# Editing a nanobody against putative microplusin from Ixodes

Target, putative microplusin from Ixodes: MKALLFTMTALLLCYSSVSLDYCELEYPDLHKWAVCVGLHSSVNLRTRILEVGKTLSCRNFLCTFGKFCLEGSPDMVLPVHFTAERIAELVTLWKECNLGN

Starting nanobody (both chains are numbered sequentially): QVQLQESGGGLVQPGGSLRLSCAASGSINSAFRVGWYRQAPGKQRELVAAITGGGGTKYADSVKGRFTISRDNAKNTVYLQMNSLKPEDTAVYYCTARNFVLMRRYWGQGTQVTVSS

A model of the two together, with the target as the first chain:
Amino acid sequence: MKALLFTMTALLLCYSSVSLDYCELEYPDLHKWAVCVGLHSSVNLRTRILEVGKTLSCRNFLCTFGKFCLEGSPDMVLPVHFTAERIAELVTLWKECNLGN
Amino acid sequence: QVQLQESGGGLVQPGGSLRLSCAASGSINSAFRVGWYRQAPGKQRELVAAITGGGGTKYADSVKGRFTISRDNAKNTVYLQMNSLKPEDTAVYYCTARNFVLMRRYWGQGTQVTVSS
């Protein structure tokens, strides 16, 4: 969750390198991430993830995000497949899915 | 089944260098992302560096510019070159391989790196 900018120095450094780093999640949490994205994504984002998944021979979002992690880090891979708007939604879902819950 | 064996750890003075190796008993193919984590006493295990089958790399901020991860697929081996070592780098370093097709992770036994001031 990042609703407000707090201190510019510390939080800006963290947020200027905002990392949607689902590749560092343990397997159970990566699975939770994939499920949460499937449940809460907009039709626009969900349709695009399914489209990309087809090209990767994936039958679910876990497979798709896993194969993204084999291509590289999310900051390099996501722009290849998604518009900035879709990436912004993924960032929002990263915060809302709160994998620590 | 993949077994990982680290080597190259030891005692080194600040400013020195070490090269860690991680040899895998099974084939590490394009389905694997391989990396190094470290754990100092009383601290949580943290990512140091990772490399994908395609050569994409990621580093912890604390090691950028000093550490380099590389991969030799023909030898089933991943390397961590550690330069400009600091006492804060003292930890047990663990090699890990993640198969993102099978969703399995394998860990080595760890190798101690000690940077004594």

Every structure and outcome here reflects a computer's prediction of the interface rather than an experiment.

## R33L

Problem: Is R33L a good or bad idea for binding?

Solution: A bad idea; predicted binding drops. R33, in the binder's CDR1, forms a salt bridge with target E24. Leucine has no charge to offer that carboxylate, which probably explains why the candidate cannot be placed reliably. The starting nanobody remains the template, the best design so far and the basis for the next edit.

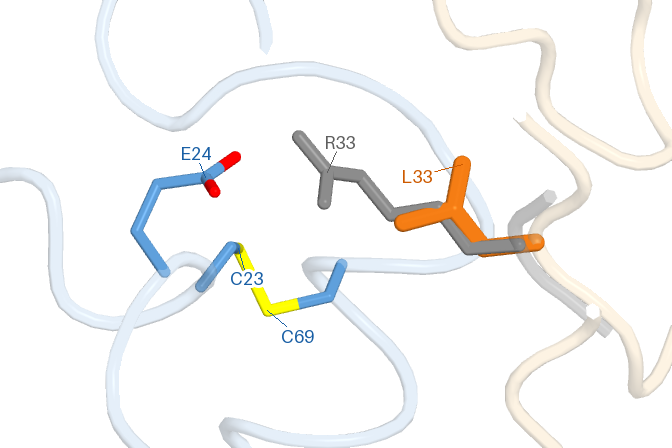
R33L near target C23, E24 and C69, with the old side chain gray, the new one orange and target residues blue. These views use one predicted model apiece and draw its polar contacts as dashes; the text counts only contacts that most of the models share.

## A31L/M103L

Problem: How would A31L/M103L change the interaction with the target?

Solution: It would weaken it, according to the prediction. In the template, CDR1's A31 grazes target L70, while CDR3's M103 rests against target Y27, L30 and L62. The candidate's position is uncertain. A branched leucine might fit poorly at either site, but the edits cannot be judged separately. Neither is kept.

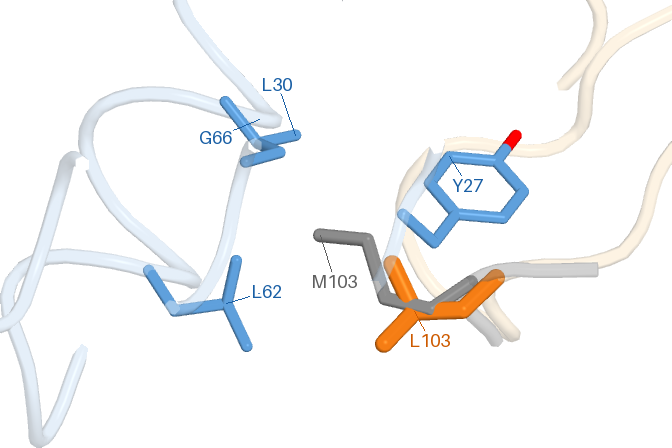
M103L with target Y27, L30, L62 and G66.

## K58Y/M103W

Problem: Is K58Y/M103W predicted to bind worse than the template?

Solution: No, they are comparable. In CDR2, K58Y trades a salt bridge with target D21 for contact with target S73. W103 keeps target Y27 and L62 and reaches G66 instead of L30.

Elsewhere, binder R33 gains a hydrogen bond to the target's C69 backbone, binder R98 gains a salt bridge with target E24, and binder F100 loses target L30. Gains and losses may cancel, and the template stays.

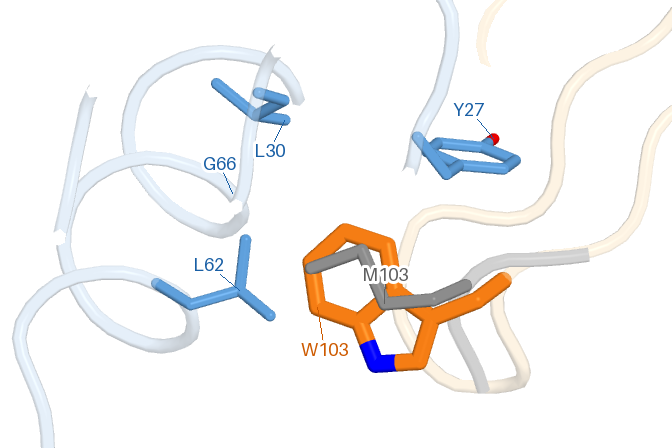
M103W with target Y27, L30, L62 and G66.

## R98K/V101F

Problem: What does R98K/V101F, in CDR3, do to affinity?

Solution: It lowers predicted affinity sharply. Binder R98 hydrogen-bonds to the backbone of target C23 and L25, and V101 only brushes target L70. After the edits, no dependable binding geometry emerges. Lysine keeps the charge but lacks arginine's broad array of hydrogen-bond donors, while phenylalanine may crowd its site. Either could be responsible, and both are dropped.

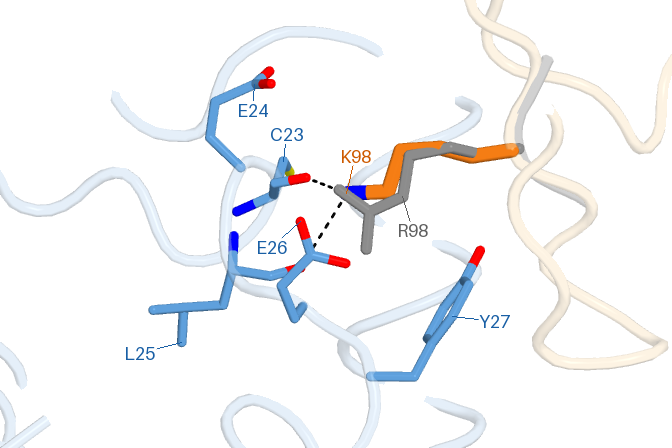
R98K with target C23, E24, L25, E26 and Y27.

## R104Y

Problem: Does R104Y leave binding intact?

Solution: Yes, and it improves predicted binding. R104, in CDR3, has no lasting contact with the target, whereas tyrosine lightly touches target Y27. So small a contact hardly explains the gain, though the ring may also help support the loop. R104Y joins the template.

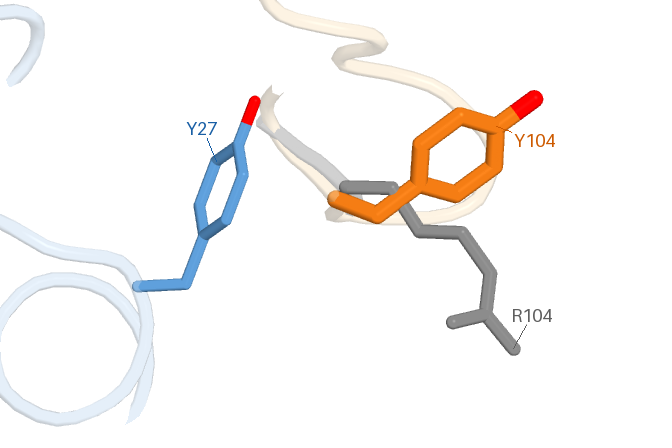
R104Y beside target Y27.

## R98F

Problem: Does R98F bring about stronger binding than the template's?

Solution: No, predicted binding weakens greatly. Binder R98 lies against target Y27 while hydrogen-bonding to the backbone of C23 and L25. A phenyl ring cannot make those bonds, and the candidate finds no convincing placement. This isolated edit suggests that bulk cannot replace arginine's polar tip, so R98 stays.

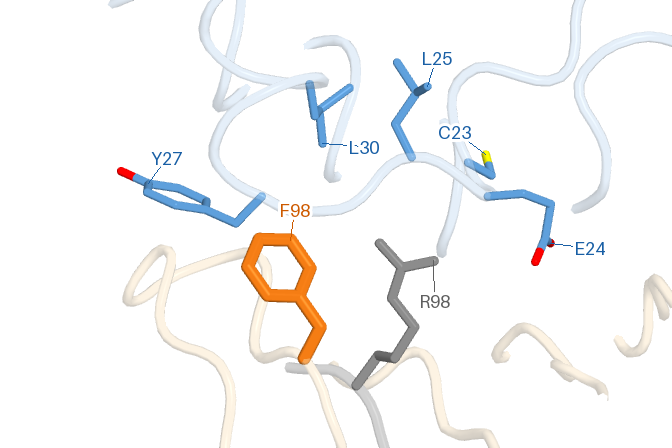
R98F with target C23, E24, L25, Y27 and L30.

## R33T/F100G

Problem: Is R33T/F100G a good or bad idea for binding?

Solution: A bad idea; predicted binding falls steeply, and the complex becomes uncertain. Threonine cannot reproduce binder R33's salt bridge with target E24. Glycine removes the CDR3 ring that nestles among target Y27, L30, G66, C69 and L70, all in helices. Both losses plausibly matter, in unknown shares. The template is unchanged.

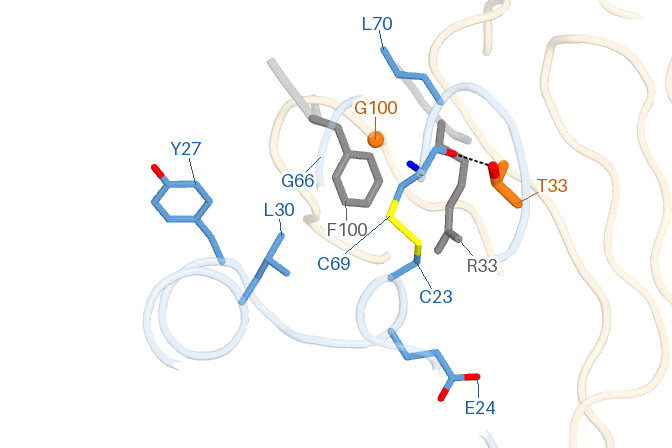
F100G and R33T with target C23, E24, Y27, L30, G66, C69 and L70.

## R33T/R105M

Problem: How would R33T/R105M change the interaction?

Solution: It would weaken it severely in the prediction. Binder R33 pairs with target E24, and CDR3's R105 pairs with E26 in a target loop. Both replacements are neutral, and the candidate has no trustworthy placement. Lost charge pairing is the likely cause, though R105's own contribution is not isolated. Both arginines stay.

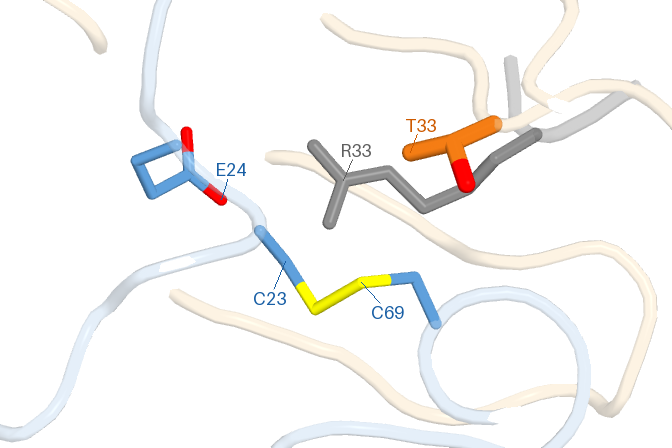
R33T with target C23, E24 and C69.

## Y104L

Problem: Is Y104L predicted to bind worse than the template?

Solution: Yes, worse. Leucine skims target Y27 just as tyrosine does, and binder K58 even gains contact with target S73. These contacts do not explain the decline, although a flat ring may suit this CDR3 position better than a branched chain. Y104 stays.

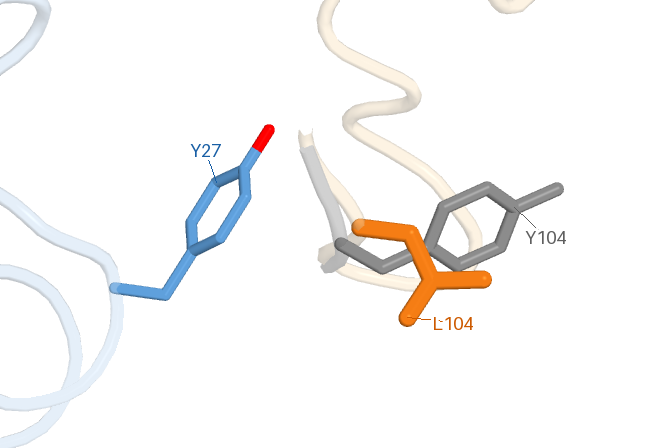
Y104L beside target Y27.

## G53S

Problem: What does G53S do to affinity?

Solution: It raises predicted affinity. Neither glycine nor serine at this CDR2 position touches the target consistently, so the benefit appears indirect. Replacing flexible glycine may steady the loop. G53S enters the template alongside R104Y.

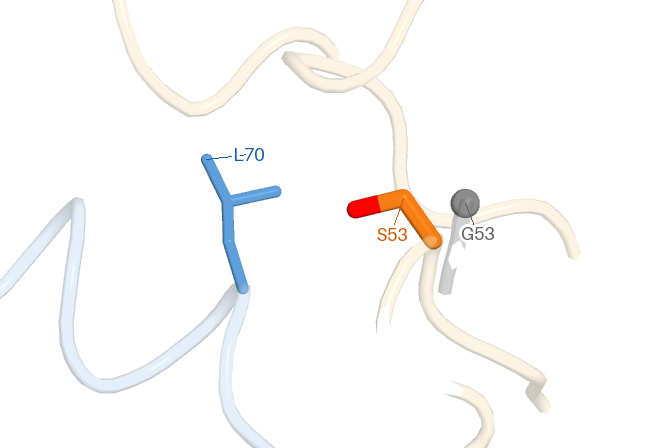
G53S with target L70.

## A31G

Problem: Does A31G leave binding intact?

Solution: No, it impairs predicted binding. Binder position 31 grazes target L70 both before and after, so the contacts offer no clear reason. Glycine may leave CDR1 too mobile. The template keeps A31.

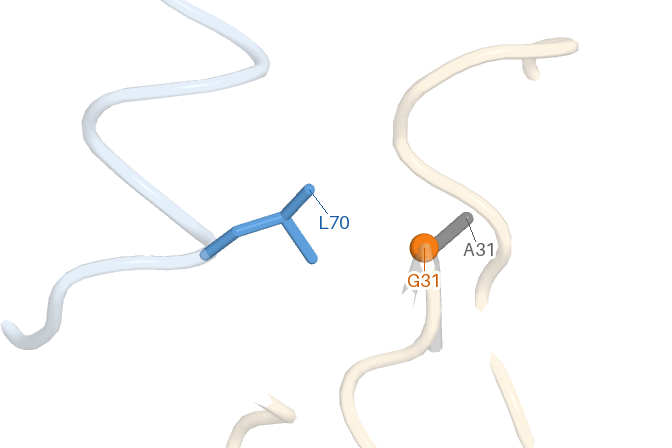
A31G with target L70.

## F32L

Problem: Does F32L bring about stronger binding than the template's?

Solution: No, predicted binding weakens greatly. Both side chains make only glancing contact with target L70, which cannot account for so large a drop. The ring may instead support CDR1 and help position the neighboring R33. F32 is retained.

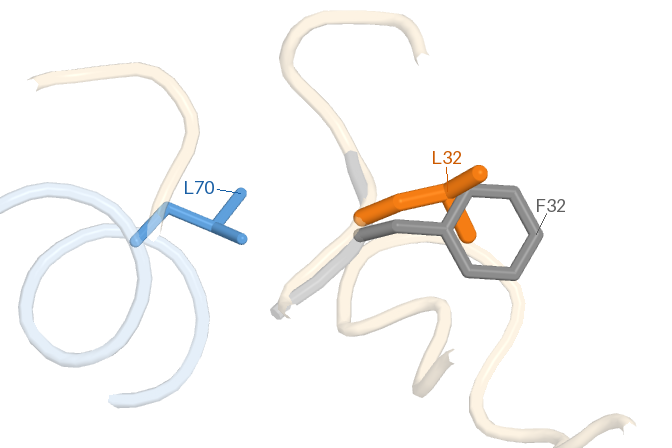
F32L with target L70.

## S53I

Problem: Is S53I a good or bad idea for binding?

Solution: Neither, really; predicted binding holds about steady. Like serine, isoleucine has no persistent target contact. Its similar showing suggests that the earlier gain comes from replacing glycine rather than from serine's hydroxyl. The template keeps S53.

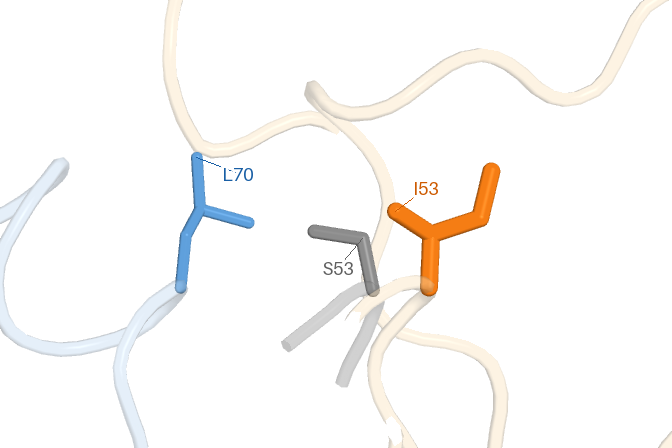
S53I with target L70.

## M103E

Problem: How would M103E change the interaction?

Solution: It would weaken it greatly, by prediction. Binder M103 covers target Y27, L30 and L62, while glutamate retains only Y27 and L62. Pressing a negative charge against this hydrophobic patch, near an acidic stretch of the target, is probably costly. The edit is discarded.

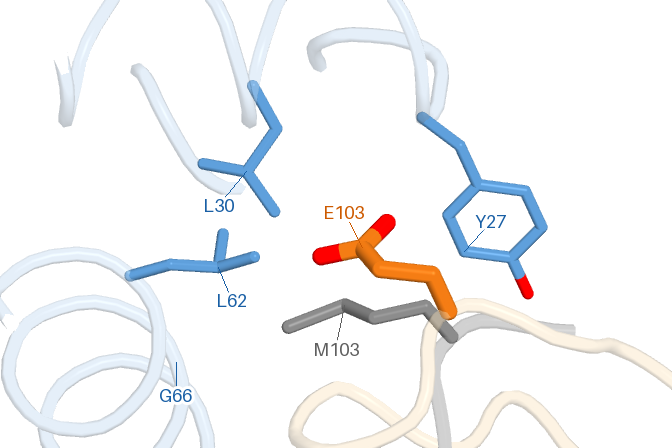
M103E with target Y27, L30, L62 and G66.

## R33Y/K58T

Problem: Is R33Y/K58T predicted to bind worse than the template?

Solution: Yes, far worse. Binder R33 pairs with target E24, while K58 pairs with target D21 and leans on E24. With both charges gone, the nanobody's position is unresolved. The comparable result for K58Y/M103W points toward R33 as the greater loss, though this candidate cannot establish that. Neither edit is kept.

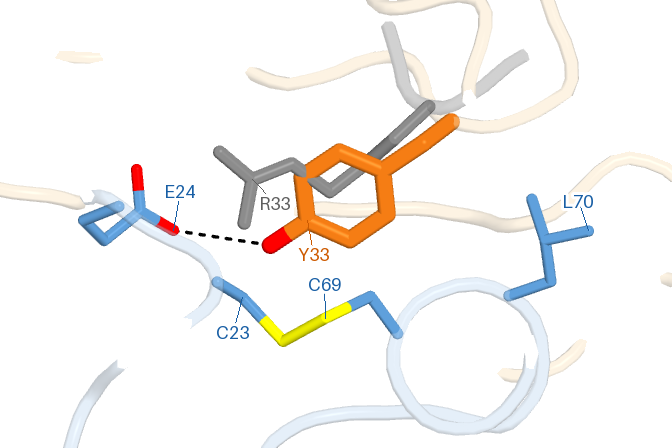
R33Y with target C23, E24, C69 and L70.

## A31S/M103F

Problem: What does A31S/M103F do to affinity?

Solution: It raises predicted affinity. Binder S31 brushes target L70 as alanine does. F103 keeps methionine's contacts with target Y27 and L62 and exchanges L30 for G66. A flat ring may sit well over the glycine, but tryptophan reaches the same residues in a candidate with no net gain, and neither edit here is tested alone. Both enter the template.

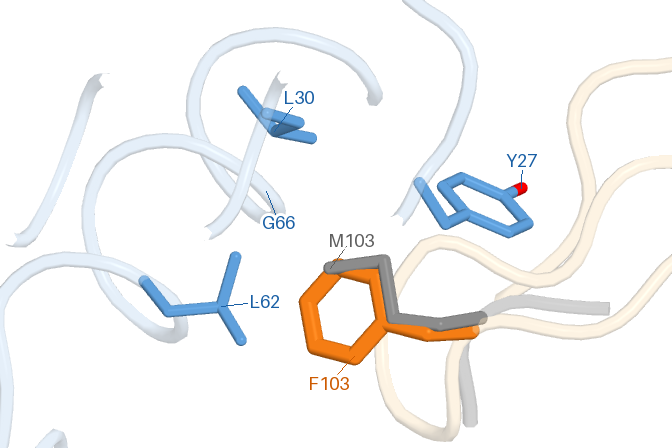
M103F with target Y27, L30, L62 and G66.

## What the target wants from a binder

The best design carries A31S/G53S/M103F/R104Y. Its interface is modelled with confidence, and it is predicted to bind far better than the starting nanobody.

Final sequence: QVQLQESGGGLVQPGGSLRLSCAASGSINSSFRVGWYRQAPGKQRELVAAITSGGGTKYADSVKGRFTISRDNAKNTVYLQMNSLKPEDTAVYYCTARNFVLFYRYWGQGTQVTVSS

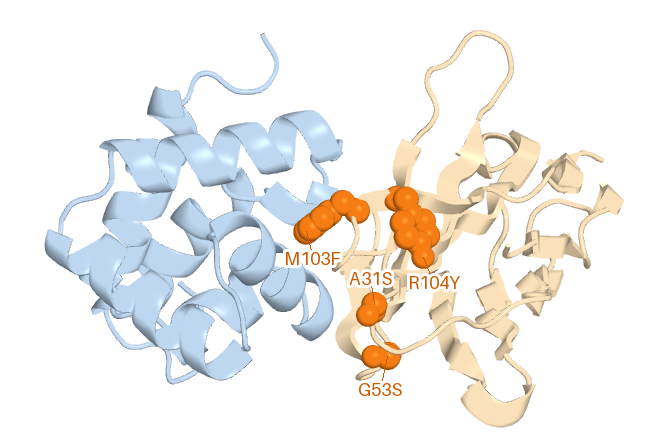
The final complex, with the target pale blue, the binder pale orange and side chains that differ from the start as orange spheres.

The predictions favor positive side chains facing the target's acidic stretch: binder R33 with E24, R105 with E26 and, less critically, K58 with D21. They also favor arginine at binder position 98, which hydrogen-bonds to target Y27 and the backbone of C23 and L25. Every candidate that replaces R33 or R98 fares worse. Further hydrogen bonds link binder T52 to the backbone of target L70, and the backbone of binder N99 to target Y27.

On the target's helical face, the favored design places two hydrophobic rings: F100 against Y27, L30, G66, C69 and L70, and F103 against Y27, L62 and G66. At the binder's margins, the predictions prefer aromatic residues at 32 and 104, a small residue other than glycine at 31, and serine or isoleucine at 53. They argue against removing the interface arginines, putting a negative charge at 103, or assuming that a residue with little target contact is free to change.